Scientist: A lysine on one of the target's strands meets two loops of our starting nanobody at once. The target is a Trm112 family protein from the TACK group of archaea.

Target sequence: MKYRLINFLICPSCKAYPLELKAFRVEHFKNRVFKLKPCDLYCGYEEKYVKDIGEENLKCSECIKYEIIDGYLRCSKCGEWYPIVNGIVIMHIGDMRPKKVIKEFIEKYRDRIPSELIEKELARY

Starting nanobody: EVQLVESGGGLVQTGDSLRLSCAASGSIYDFSSEAWFRQAPGKQRELVARVFQPGPIDYADFAKVRFTISRDTAKQTVYLQMSSLRPEDTAVYYCAVRDFGKWYWGQGTQVTVSS

Folding the sequences together gives this model.
């Protein structure tokens, strides 16, 4: 997952924006070149609205070089969380959540995930 | 919840060097940035230096040449090495971490640079 994806995501449960990132593992692709339009609303890399940074001050040439491999997105409004597993964010809600994948992710990162998120997830089973 | 404790401040003379330290404790240490800010009397708090995790170091213009931010990940400690200090550098210096798009602050350490 690239940081710029956060510009396009809303919480699938409550539609709040933006989702908040915690990155556990990030890979560096030092040779990537930024050839896209800058984010227009929220900069996921600086964790700030584009209007508050200024479009000319964005770090998109640095941002594009990173790939989030493991981590999670969190909704500050409803408290839901969405694991990022092997570069793919799991945006499923309710019974559509892949239980085995998420349980394995929790076991891998138990010490880095807030206990209240772990308890909430495991209580679904 | 993270607790940040700054140390290394004090009274020094123009031209001196000073190293500030910031120790983090009590919480999961997974911040998107670590930084130093400062606030002189009657002025707004301003960025001195920021380390993106991952990414580059951002320095304020006044700090680019004279100050160096660094991190010891094993000790969960952030440093600010200040050189060629001037009276204008007199301020309270705050360690900060960025978590979920918000800055969290230590209590601050006073740096006073006399003529």

Colleague: That is the target's K22, numbering each chain sequentially rather than by an antibody scheme. The structures are models, and every verdict comes from a prediction about the interface, with no experiment behind it.

Scientist: What about P56V? The binder's P56, in CDR2, rests against target E62.

Colleague: It is predicted to be severely damaging, leaving no reliable binding pose. Proline restricts the backbone, so it may hold this loop in shape.

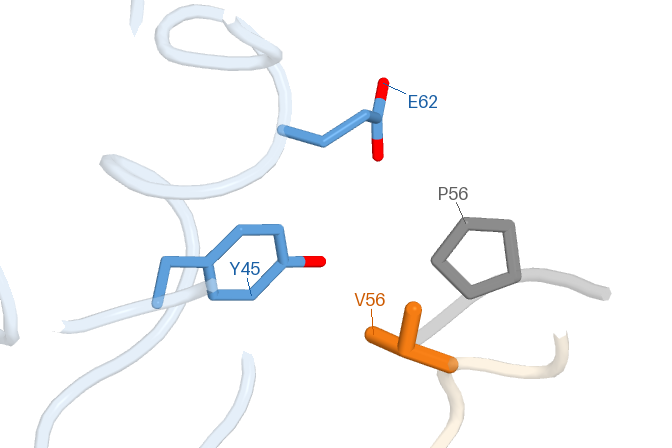
P56V near target Y45 and E62, with the old side chain gray, the new one orange and target residues blue. Here and below, any dashes link polar atoms that lie close in one sampled model; the text goes by what most predictions agree on, which may be fewer bonds.

Scientist: And F100N? That CDR3 ring lies against the target's E20, L21, K22, Y72 and R74.

Colleague: It underperforms badly in silico, and the model cannot place the binder confidently. Small, polar asparagine probably cannot cover the patch that phenylalanine does.

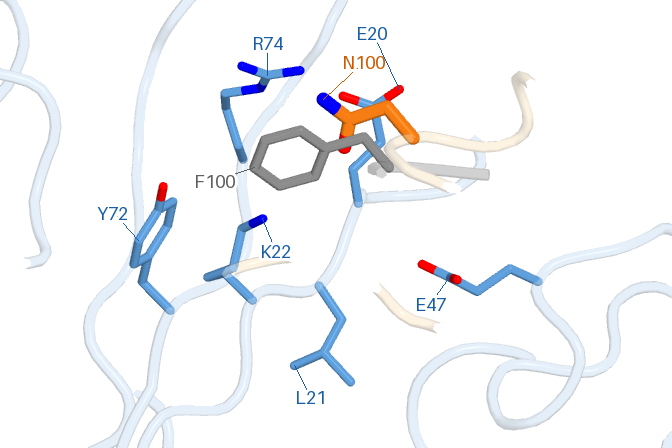
F100N, overlaid on the parent pose, with target E20, K22, Y72 and R74.

Scientist: Take D30N, R50K, G55S and P56L together. D30 in CDR1 contacts target K22 and F24 and forms a salt bridge with R112. In CDR2, R50 grazes E46, G55 brushes Y45, E62 and Y66, and P56 meets E62.

Colleague: The set is predicted to be very damaging, with no dependable pose. Losing the charge or the proline could matter, but the effects cannot be separated.

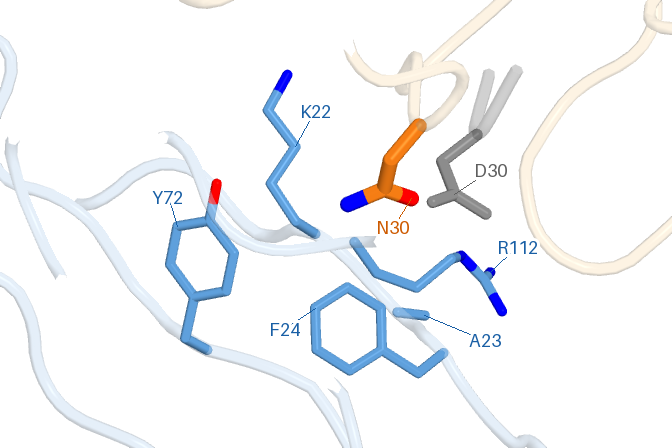
D30N with target K22, F24 and R112.

Scientist: How about I28Y, R50S, Q53L and P54L? I28 leans on target R112 and P114, while R50 and Q53 skim E46 and Y3. P54 sits against V26 and Y66, with a backbone hydrogen bond to Y45.

Colleague: This design falls far below the parent sequence in silico. Its placement is uncertain, and no single edit can be blamed.

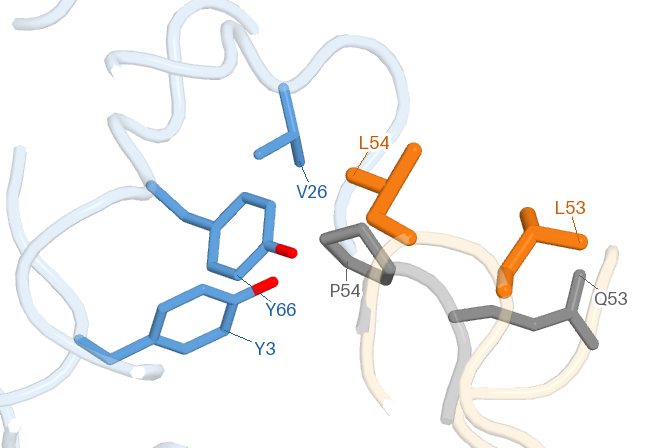
P54L and Q53L, overlaid on the parent pose, with target Y3, V26 and Y66.

Scientist: What does E34A do? This CDR1 glutamate has no consistent contact with the target.

Colleague: It is predicted to be highly damaging, and no clear pose emerges. The contacts don't explain that.

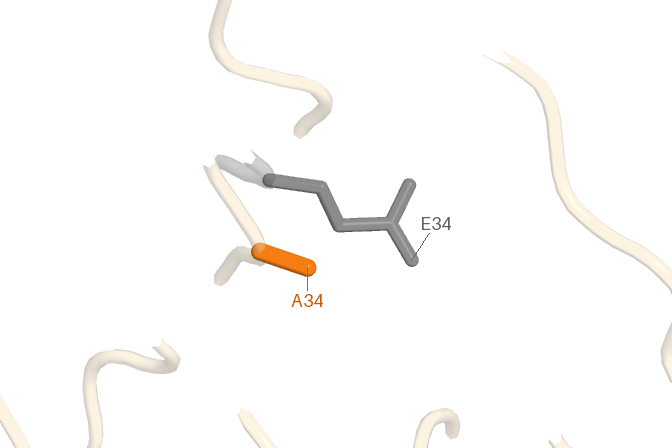
E34A, with no target residue close enough to draw.

Scientist: And S32Y, where the CDR1 serine hydrogen-bonds to target E47?

Colleague: Tyrosine underperforms heavily in silico, without a trustworthy pose. Its ring may be too bulky for the serine's space.

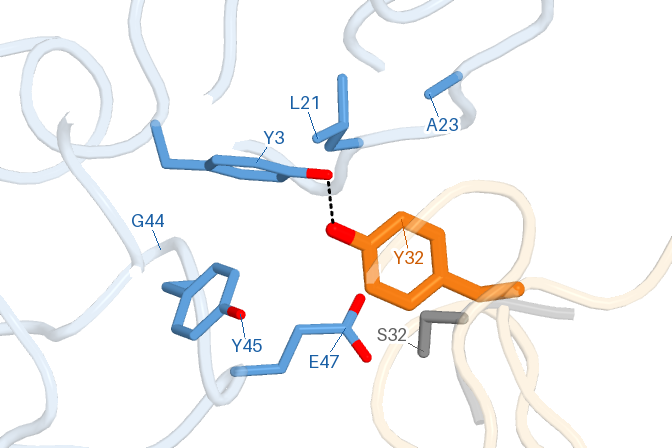
S32Y with target L21, A23, Y45 and E47.

Scientist: G101 in CDR3 only brushes target E47. What happens with G101M?

Colleague: The predicted damage is large, and the binder's position becomes doubtful. The loop may need glycine's flexibility or lack room for a side chain.

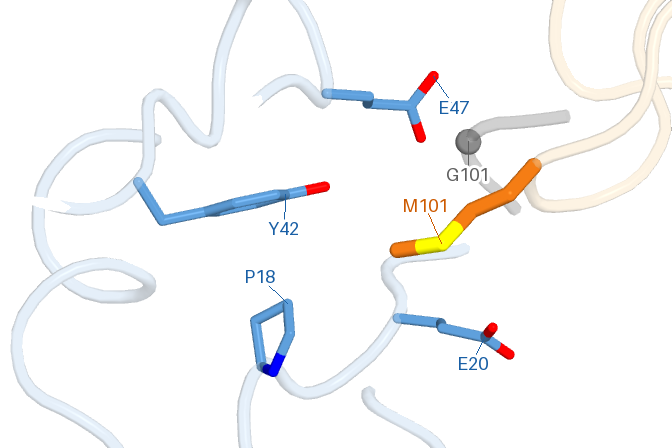
G101M with target P18, E20, Y42 and E47.

Scientist: R98 in CDR3 hydrogen-bonds to the backbone of target E47. How does R98N fare?

Colleague: It underperforms by a wide margin in silico, with no convincing pose. Asparagine probably lacks the reach, and it removes a positive charge near the target's acidic loop.

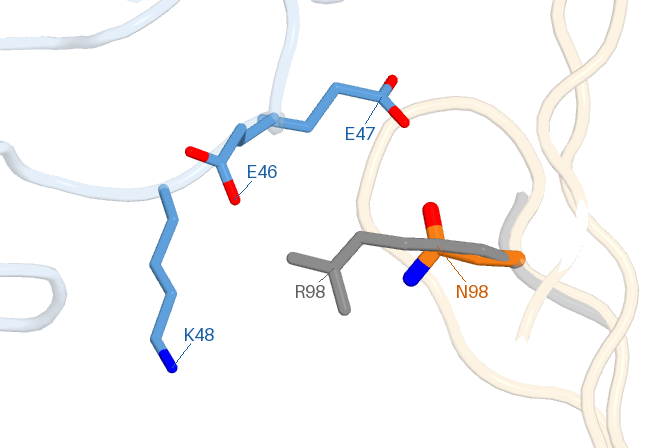
R98N, overlaid on the parent pose, with target E46, E47 and K48.

Scientist: Consider Q53F, P56D, F100L and W103E. Q53 grazes target Y3, P56 meets E62, F100 covers the patch around Y72, and W103 makes no lasting contact.

Colleague: Together they are predicted to be severely damaging, and the pose is unresolved. Aspartate might repel E62, but any of these edits could contribute.

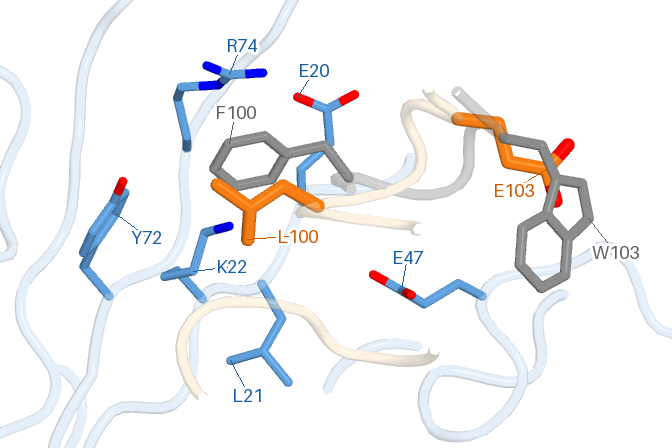
F100L and W103E, overlaid on the parent pose, with target E20, K22, Y72 and R74.

Scientist: What of D30Y, S32V, F52L and D99E? D30 pairs with target R112, S32 bonds to E47, F52 lies against Y45 and K59, and D99 forms a salt bridge with K22.

Colleague: That design greatly underperforms in silico and has no credible pose. Several polar contacts are disturbed at once, so the cause stays open.

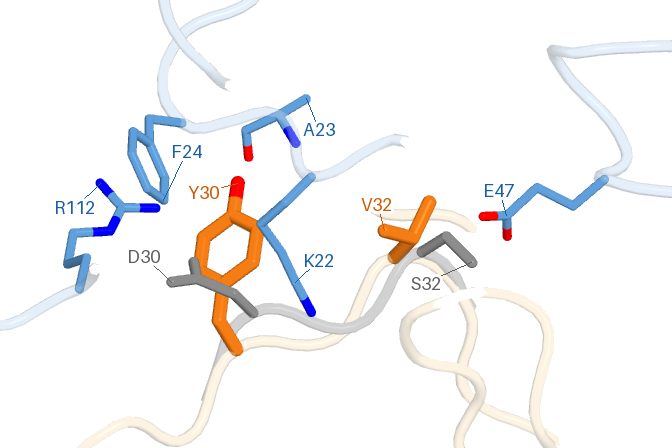
D30Y and S32V, overlaid on the parent pose, with target K22, F24, E47 and R112.

Scientist: And P54F alone, replacing the CDR2 proline that touches target V26, Y66 and Y45?

Colleague: It is predicted to be advantageous and becomes the parent sequence. The ring lies along the target's A23, F24, R25 and V26. Binder R50 gains a salt bridge to E46 and Q53 a hydrogen bond to A23's backbone, while F52 leaves K59. Covering more of that largely nonpolar stretch may reseat the loop.

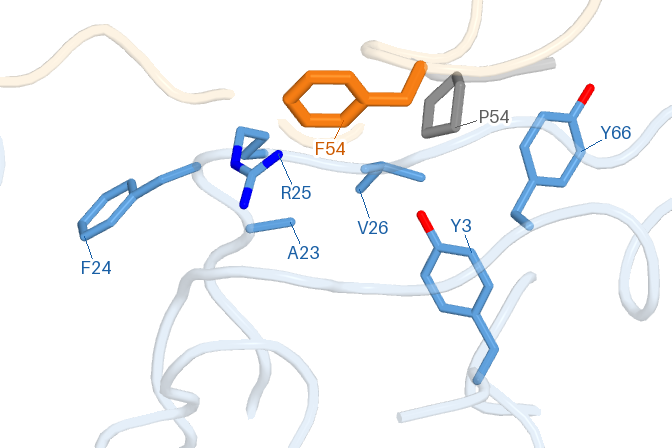
P54F with target A23, F24, R25 and V26.

Scientist: F52, also in CDR2, now rests on target Y45. What about F52K?

Colleague: Lysine outperforms phenylalanine in silico, so it carries forward alongside F54. It still lies against Y45, adding a hydrogen bond to that residue's backbone and a salt bridge to E46. Its carbon chain and charged tip seem to suit an aromatic residue beside an acidic one.

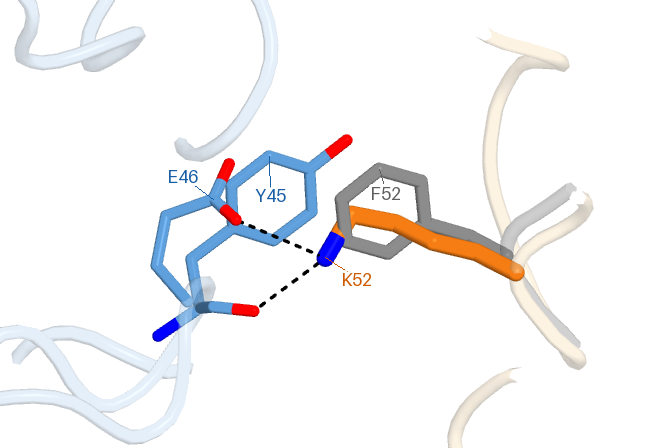
F52K with target Y45 and E46.

Scientist: Suppose we combine S32A, F54G, P56L and F100L. S32 bonds to target E47, F54 covers A23, F24 and V26, P56 now skims Y45, E62 and Y66, and F100 occupies its usual patch.

Colleague: The combination is predicted to be strongly damaging, and the binder shifts. A32 meets target E20, G54 hardly touches anything, L56 lies on Y3, Y45 and Y66, and L100 contacts E20, R74 and S76. Binder Q53 gains contacts, but K52 stops packing against Y45, and R98 and G101 lose hydrogen bonds to E46 and E47. Loosening the hold on that target loop may be the cost.

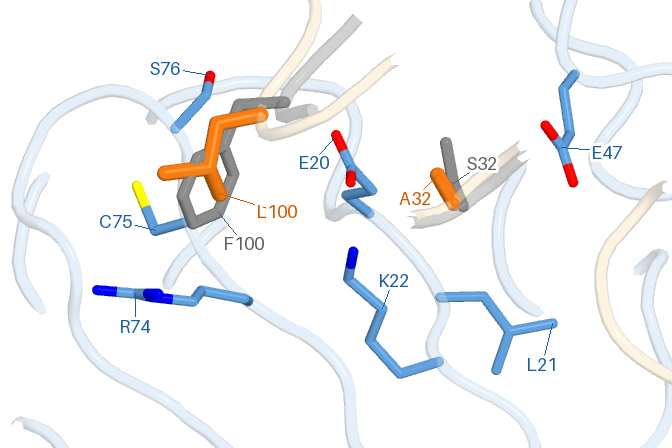
F100L and S32A, with the old binder overlaid on the new pose, near target E20, E47, R74 and S76.

Scientist: What about D30L by itself? D30 has a backbone hydrogen bond to target K22, presses against it, and pairs with R112.

Colleague: It underperforms sharply in silico. Leucine keeps the K22 contacts and adds F24, but the salt bridge goes, as does binder G101's bond to E47. Extra nonpolar contact apparently cannot replace the charge.

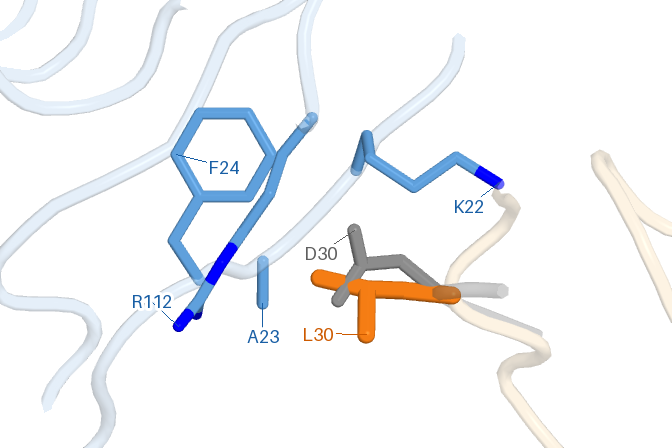
D30L with target K22, F24 and R112.

Scientist: Take E34M, F54V, I57A and F100L. E34 and I57 have no regular target contacts. F54 lies on A23, F24 and V26, and F100 on E20, L21, K22, Y72 and R74.

Colleague: This set is predicted to be advantageous, and all four edits enter the parent sequence. V54 nestles against target Y3, V26 and Y66, L100 keeps the patch except L21, and M34 and A57 stay off the target. Binder Y29, R50 and G55 gain backbone-involving hydrogen bonds to K22, E46 and Y66. D30 loses its bond to K22, and K52 its hydrogen bond and salt bridge. The loops may fit better overall, but no edit earns individual credit.

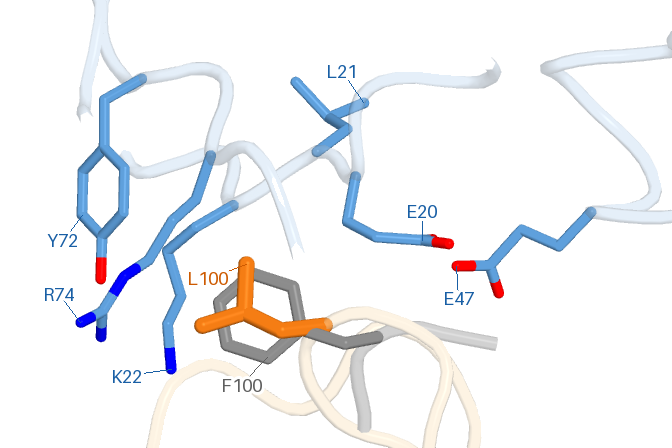
F100L with target E20, K22, Y72 and R74.

Scientist: With K52 now just lying against target Y45, how does the reversal K52F fare?

Colleague: It underperforms in silico, so lysine stays. The ring rests on target E46 instead, although binder V54 gains a backbone hydrogen bond to Y45. A positive charge may suit this acidic neighborhood even without a salt bridge.

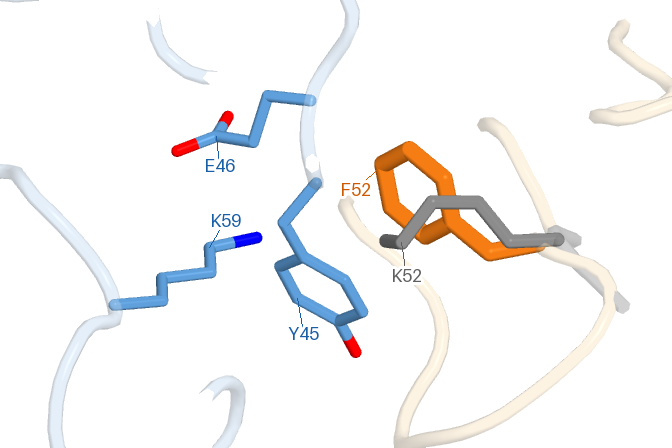
K52F with target Y45, E46 and K59.

Scientist: Which design is best overall?

Colleague: The one carrying E34M, F52K, P54V, I57A and F100L. It far outperforms the start in silico, with a confidently modelled interface.

Final nanobody: EVQLVESGGGLVQTGDSLRLSCAASGSIYDFSSMAWFRQAPGKQRELVARVKQVGPADYADFAKVRFTISRDTAKQTVYLQMSSLRPEDTAVYYCAVRDLGKWYWGQGTQVTVSS

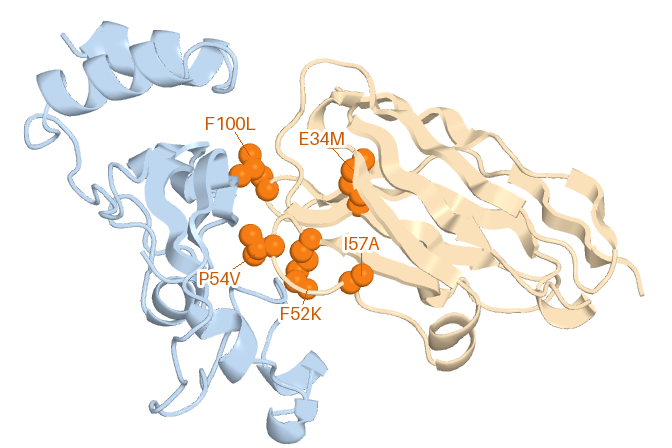
The final complex, with the target pale blue, the binder pale orange and side chains that differ from the start as orange spheres.

Scientist: So what does this target want from a binder?

Colleague: The predictions favor complementary charges: binder R50 and R98 for target E46 and E47, K52 nearby on Y45, and aspartates at binder 30, 58 and 99 for target R112, K59 and K22. They favor nonpolar side chains in two places: phenylalanine or valine at 54, near target V26, and phenylalanine or leucine at 100, against Y72 and R74. Leucine at either position also appears in designs that underperform, so context matters.

They also favor keeping the binder's small S32 and G101 and its rigid P56. Avoid bulk at 32 or 101, asparagine at 98 or 100, and removing the charge at 30. Even positions off the interface need care: alanine at 34 is predicted to be very damaging, while methionine there belongs to the best design.